# Substitutions in a nanobody designed against ribosomal protein uS15

The target is small ribosomal subunit protein uS15 from Escherichia coli.

Target sequence: MSLSTEATAKIVSEFGRDANDTGSTEVQVALLTAQINHLQGHFAEHKKDHHSRRGLLRMVSQRRKLLDYLKRKDVARYTQLIERLGLRR

Starting nanobody, numbered sequentially rather than by an antibody scheme: QVQLVESGGALVQPGGSLRLSCAASGFTDEKTGTRWYRQAPGKEREWVATIRHSGIITAYEDSVKGRFTISRDDARNTVYLQMNSLKPEDTAVYYCAKDLNPSPFRPPIFSWGQGTQVTVSS

The predicted pose of the binder on its target:
Amino acid sequence: MSLSTEATAKIVSEFGRDANDTGSTEVQVALLTAQINHLQGHFAEHKKDHHSRRGLLRMVSQRRKLLDYLKRKDVARYTQLIERLGLRR
Amino acid sequence: QVQLVESGGALVQPGGSLRLSCAASGFTDEKTGTRWYRQAPGKEREWVATIRHSGIITAYEDSVKGRFTISRDDARNTVYLQMNSLKPEDTAVYYCAKDLNPSPFRPPIFSWGQGTQVTVSS
């Protein structure tokens, strides 16, 4: 699964420092969250797609690692990111 | 200036459905998402749902998951909150909000609508 060019640009613009900030932790987490949300909808339609299930699990793990990294580096940025994405507990 | 107008609040019976609208006008920055909040009498305003600029990223408070759906109509510059299986606990003034802070690394600064009353009672 891939996000459209338009969707990717909107996410970079919203979560990056500027329209060209494709590498920040916030942008990477936001892109993963969009991909996870999209793939979860796919599972409602295709419950036995084991390749997509493994991809989903990999993306969830990758997002956790990035969030843990951000939390160690900058708690304020971490807090704003999880609030904006609706990942807070 | 950004102006937000909520509409669609009504009195409904438990188990009923209602759709709220949040129409935005003025100088709206499309970089940020829209959120719904609600405030019951004597309580603090609480977050309900979020839809981000992409339209793909949505999130819901746990007590409304599966019952509420946030959506967007870009042509009308309007965000909706579809509320199904309504309960008396959902009674509140519902507000939409947009974050006016252009920096995603700083605390949000919200522009709020005036609110729309939802009452769930038999």

All structures and outcomes below are computed predictions rather than measurements, and real binding may differ.

Round 1. R106V, in the nanobody's CDR3, scores level with the starting design, which remains the current lead. Arg106 hydrogen bonds through its backbone to target Arg84, whereas valine only grazes target Gln80. Framework Trp47 meanwhile gains a contact with target Arg89. In this background, the arginine side chain appears dispensable.

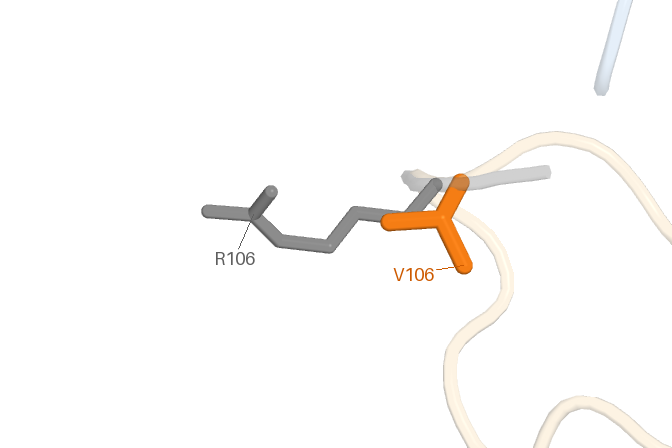
R106V in close-up, with the old side chain gray and the new one orange; target residues, blue in close-ups, are here too distant to be drawn. Each close-up shows one of several predicted models, with close polar atoms joined by dashes; the text follows the consensus of the predictions, so the two can differ.

Round 2. P104V, also in CDR3, gives a predicted gain and becomes the current lead. Proline rests against target Phe15; valine keeps that contact, also meets target Arg84 and hydrogen bonds to it through the backbone. Binder Pro108 now touches Arg84 too, although binder Arg52 loses its bond to that residue's backbone. Removing the proline ring may let the loop settle around Arg84 while retaining a compact nonpolar group at Phe15.

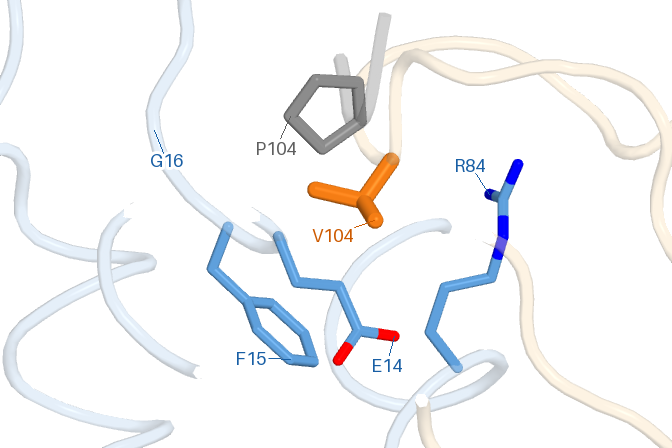
P104V with target Glu14, Phe15, Gly16 and Arg84.

Round 3. The CDR2 pair R52E/I56E scores far below the current lead. Arg52 forms a salt bridge with target Glu14, while Ile56 lies against target Ala7 and Ala34. After the substitutions the nanobody cannot be placed reliably, so the new contacts are unknown. Repulsion from Glu14 and the cost of putting a charge on a nonpolar patch are both plausible, but the two changes cannot be separated.

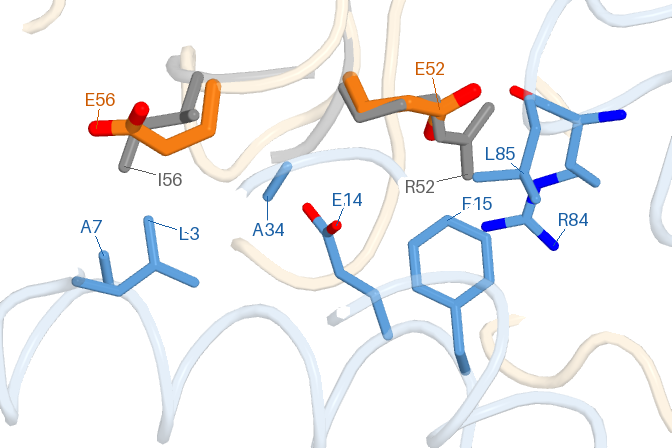
R52E/I56E with target residues including Ala7, Glu14, Phe15, Ala34 and Arg84.

Round 4. F110Y, in CDR3, outperforms the current lead in silico and is carried forward. Phenylalanine has no consistent partner on the target, but tyrosine hydrogen bonds to target Glu83. Binder Arg35 also gains a bond to the Glu83 backbone and no longer sits close to the like charge of target Arg84. The added hydroxyl probably helps by giving an otherwise idle ring a donor for the acidic residue.

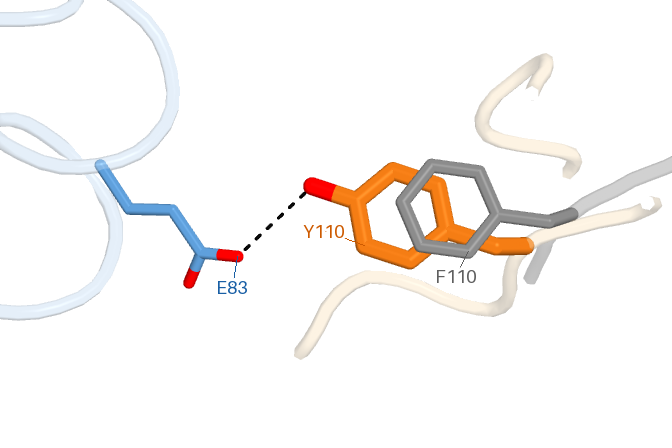
F110Y beside target Glu83.

Round 5. F105V, in CDR3, brings a predicted loss and is dropped. The phenyl ring spans target Gly16, Arg17, Glu26 and Arg77, of which valine reaches only Arg77. Binder Arg52 regains its bond to the backbone of target Arg84, but this evidently does not compensate. A short, branched side chain seems unable to cover a site shared between a target loop and neighbouring helices.

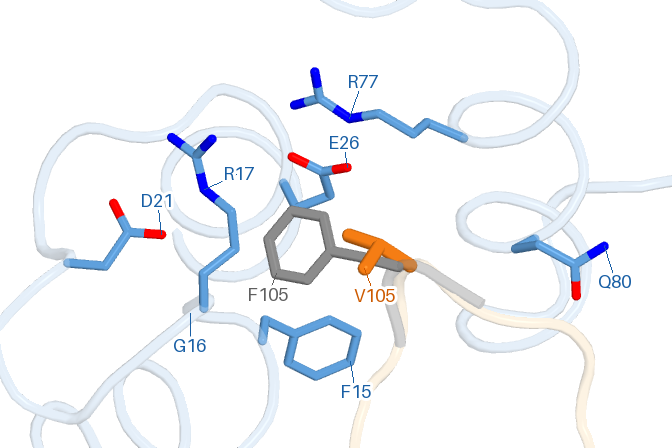
F105V with target residues including Gly16, Arg17, Glu26 and Arg77.

Round 6. With F105H, the design is inferior by the score, and phenylalanine stays. Histidine retains target Gly16, Arg17 and Glu26 and bonds to the backbone of target Phe15, but gives up Arg77. Binder Val104 exchanges its backbone bond to target Arg84 for one to target Glu14, and binder Pro107 leaves target Gln80. The smaller, more polar ring may draw CDR3 away from the helix bearing Gln80 and Arg84.

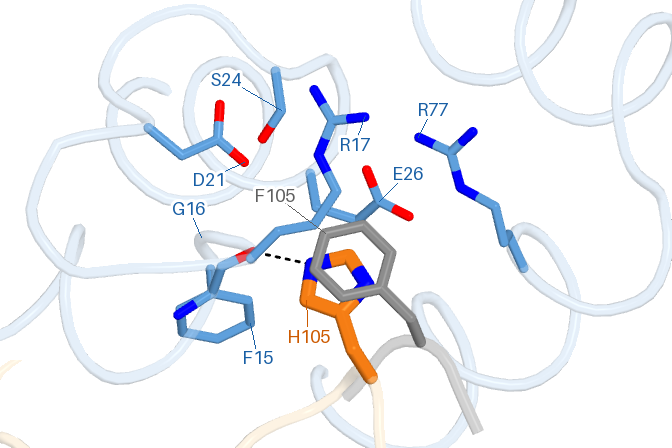
F105H with target residues including Phe15, Gly16, Arg17, Glu26 and Arg77.

Round 7. I57L, in CDR2, leaves the score essentially unchanged and is not adopted. Both isomers contact target Phe15, Ala34 and Leu85, with leucine trading Ala30 for Ile11 and Thr33. This largely nonpolar surface appears to accept either shape.

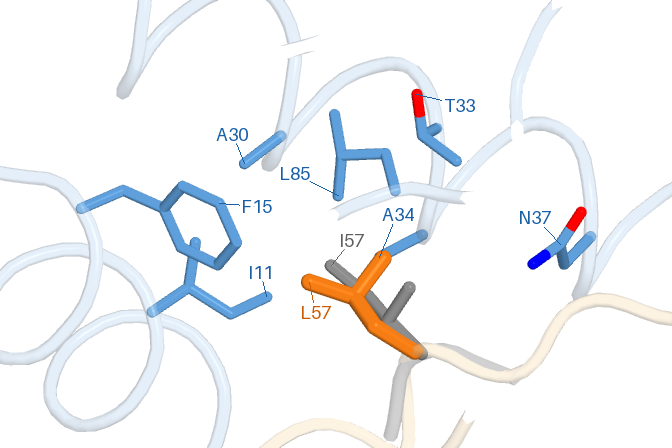
I57L among target Ile11, Phe15, Ala30, Thr33, Ala34, Asn37 and Leu85.

Round 8. The CDR2 substitution H53A scores above the current lead and replaces it. Histidine and alanine make the same backbone hydrogen bond to target Glu14, so that bond does not need the imidazole ring. The contacts do not explain the gain.

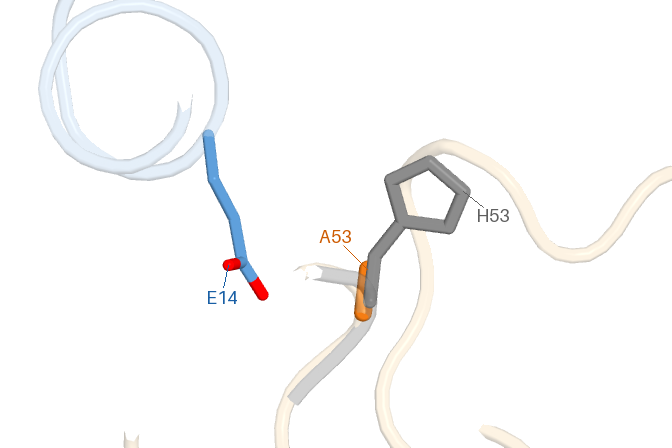
H53A beside target Glu14.

Round 9. R35I/T58S, spanning CDR1 and CDR2, underperforms in silico and is set aside. Arg35 forms a salt bridge with target Glu83, whereas isoleucine finds no lasting contact. Serine preserves the backbone bond from position 58 to target Asn37, and binder Ile57 adds a contact with target Ile11. The lost charge pair is the likelier cause, although neither substitution is tested alone.

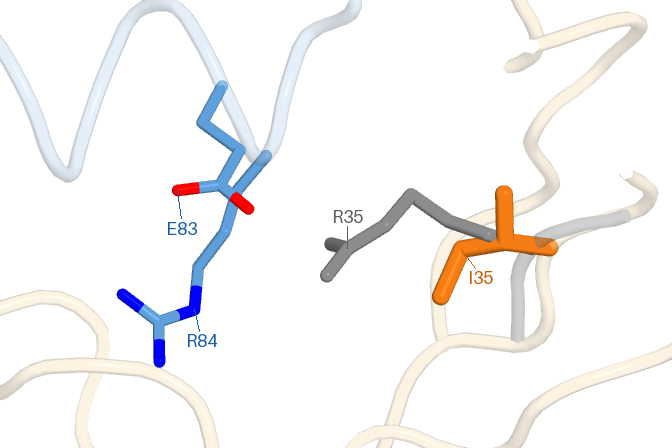
R35I with target Glu83 and Arg84.

Round 10. A59D, in CDR2, produces a large predicted loss and is discarded. Alanine sits against target Gly86, while the aspartate variant yields no dependable arrangement of the complex. Because glycine has no side chain, this is a close approach to the target backbone, which probably leaves little room for a larger, charged group.

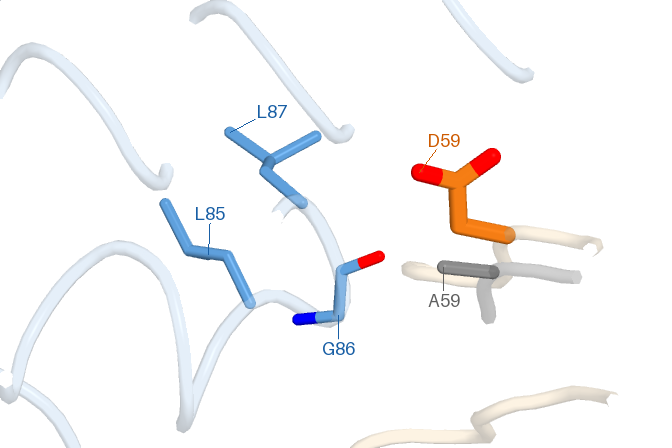
A59D with target Leu85, Gly86 and Leu87.

Round 11. F105Y scores far below the current lead, which is retained. Tyrosine hydrogen bonds to target Glu26 and the Phe15 backbone and still touches Arg17, but lacks phenylalanine's contacts with Gly16 and Arg77. Binder Ala53 loses its bond to target Glu14, and binder Pro107 its contact with target Gln80. As with histidine, new polar bonds seem to come at the expense of how the ring and its loop are seated.

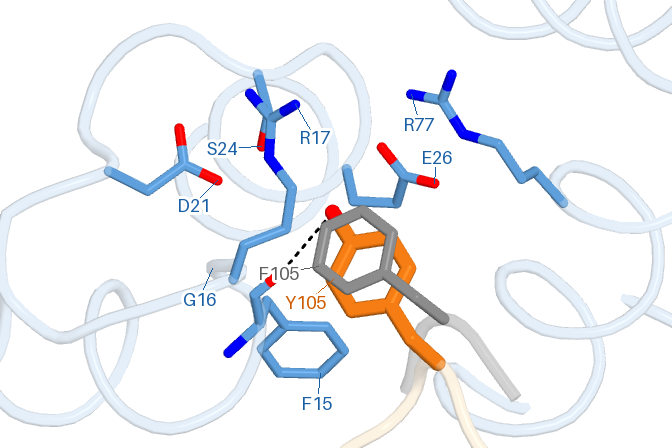
F105Y with target residues including Phe15, Gly16, Arg17, Glu26 and Arg77.

Round 12. R106Y is inferior by the score and is not kept. Like valine at this CDR3 position, tyrosine loses the backbone bond to target Arg84 and only brushes target Gln80. Here, however, its neighbours are also affected: Val104 loses its bond to Arg84, Pro108 its contact with Arg84, and Pro107 its contact with Gln80. This wider disturbance may explain why tyrosine is costly where valine, in an earlier background, is neutral.

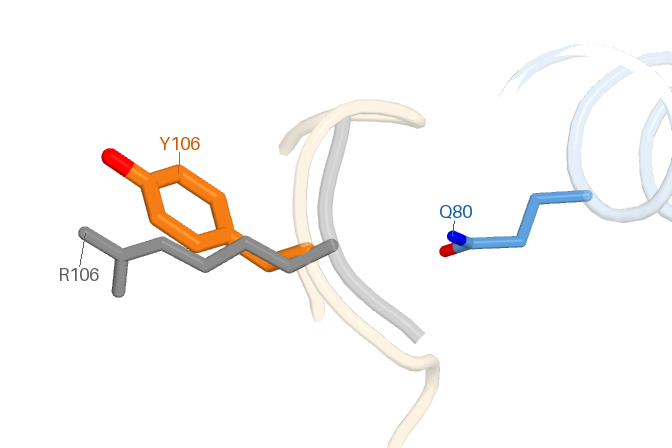
R106Y beside target Gln80.

Round 13. A59Y underperforms by a wide margin in silico, so alanine remains. In place of the close contact between Ala59 and target Gly86, the prediction offers no trustworthy binding geometry. Since tyrosine is uncharged, the result suggests that bulk alone can disrupt this part of the interface.

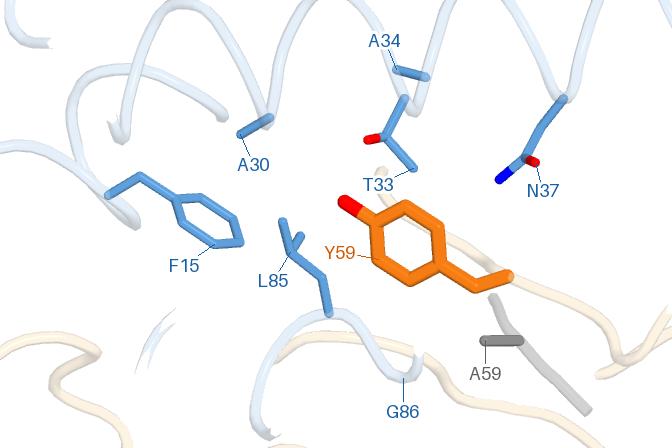
A59Y with target residues including Thr33, Asn37, Leu85 and Gly86.

Round 14. For D99F, in CDR3, the predicted loss is large, and the current lead stands. Aspartate forms a salt bridge with target Arg84, which phenylalanine scarcely reaches. Binder Asn101 and Ser103 pick up hydrogen bonds to Arg84, but Val104 loses its own, and binder Phe105 and Pro107 part from target Arg77 and Gln80, respectively. The negative charge probably holds Arg84 in a position that suits the rest of CDR3.

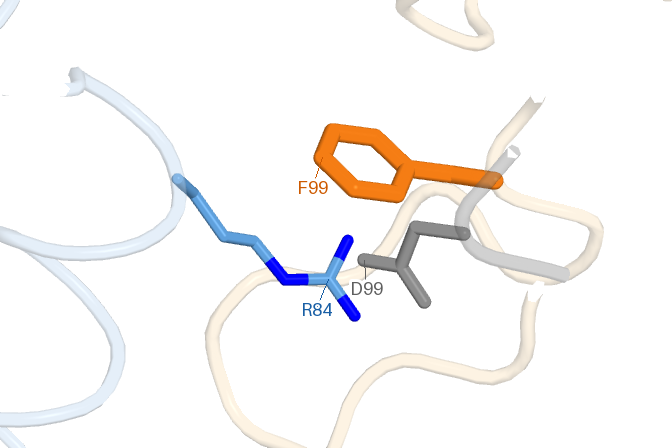
D99F beside target Arg84.

Round 15. R52T/A53K, in CDR2, is superior by the score and becomes the current lead. Threonine keeps the contact with target Phe15 but gives up arginine's salt bridge to target Glu14 and its contacts with target Arg84, including a close approach of like charges. Lys53 retains the backbone bond to Glu14 and now also lies against that residue. Binder Ser54 gains hydrogen bonds to Glu14 and binder Ile56 reaches target Lys10, while binder Ile57 leaves Phe15. Reduced repulsion and a new fit around Glu14 may outweigh the lost salt bridge, though neither substitution can be credited alone. Loss of that bridge is therefore unlikely to be the whole explanation for round 3.

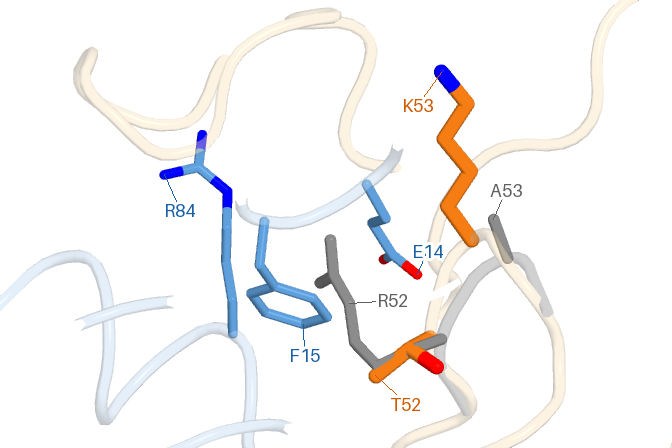
R52T/A53K with target Glu14, Phe15 and Arg84.

Round 16. T34M, in CDR1, makes no appreciable difference to the score and is not carried forward. Neither threonine nor methionine engages the target consistently, which fits a position that contributes little to the interface.

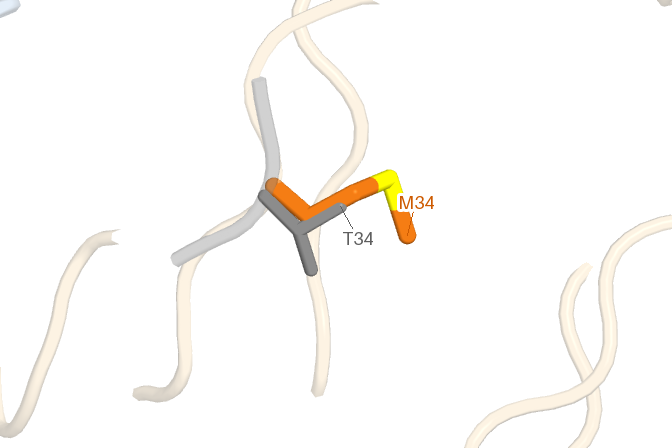
T34M, with no target residue near enough to be drawn.

Round 17. A59H scores far below the current lead and is rejected. Histidine keeps alanine's contact with target Gly86, adds Leu87 and bonds to the Leu85 backbone, while binder Arg35 gains polar contacts with target Glu83, Arg88 and Arg89. However, framework Trp47 leaves Gly86, and binder Ile57 loses target Ala30 and Leu85. Together with aspartate and tyrosine, this suggests that a larger residue at position 59 displaces the surrounding nonpolar packing.

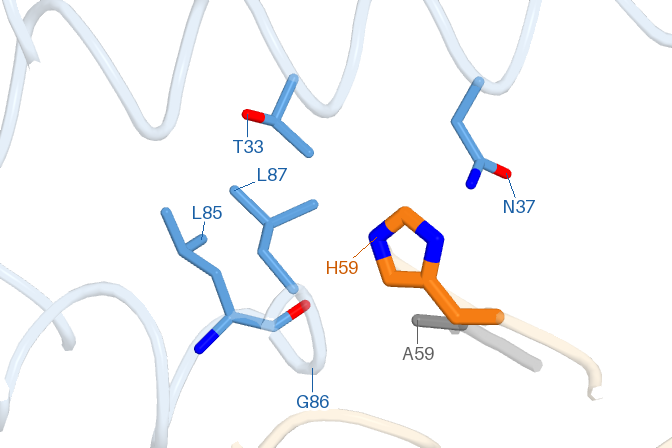
A59H with target Thr33, Asn37, Leu85, Gly86 and Leu87.

Round 18. V104M results in a predicted loss, and valine is kept. Both residues contact target Phe15 and Arg84 and make the backbone bond to Arg84, so the contacts do not account for the difference. The longer, more flexible methionine may be costlier to hold in place.

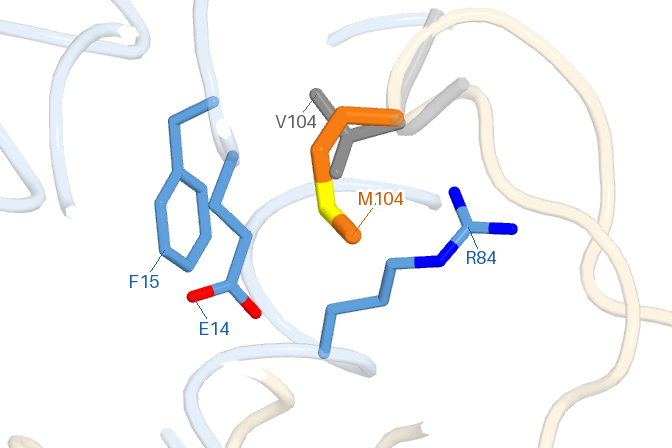
V104M with target Glu14, Phe15 and Arg84.

The best design overall is the lead from round 15, which carries R52T/H53K/P104V/F110Y relative to the start. It scores far above the starting nanobody, and its interface is predicted with confidence.

Final sequence: QVQLVESGGALVQPGGSLRLSCAASGFTDEKTGTRWYRQAPGKEREWVATITKSGIITAYEDSVKGRFTISRDDARNTVYLQMNSLKPEDTAVYYCAKDLNPSVFRPPIYSWGQGTQVTVSS

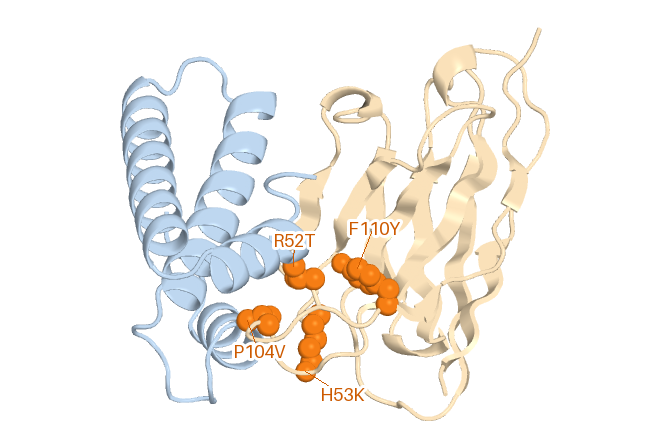
The final complex, with the target pale blue, the binder pale orange and the side chains that differ from the start as orange spheres.

The predictions favor a binder whose CDR3 surrounds target Arg84, with an acidic residue at position 99, a compact valine at 104, backbone bonds from Ser103, Val104 and Arg106, and packing from Pro108. Position 105 is best served by phenylalanine, whose plain ring spans target Gly16, Arg17, Glu26 and Arg77. Target Glu83 is suited by hydrogen bond donors, here binder Tyr110 and probably Arg35.

In CDR2, the predictions favor nonpolar side chains at 56 and 57 against the target helices, with isoleucine or leucine acceptable at 57. They also favor Thr52 and Lys53 together, alongside Ser54, at target Glu14 and Phe15, and a small alanine at 59, which shares target Gly86 with framework Trp47. The changes to avoid are enlarging position 59, removing the acid at 99, placing glutamates at both 52 and 56, shrinking or adding polarity to the side chain at 105, and introducing methionine at 104 or tyrosine at 106. Added hydrogen bonds appear to improve predicted binding only when the surrounding packing is largely preserved.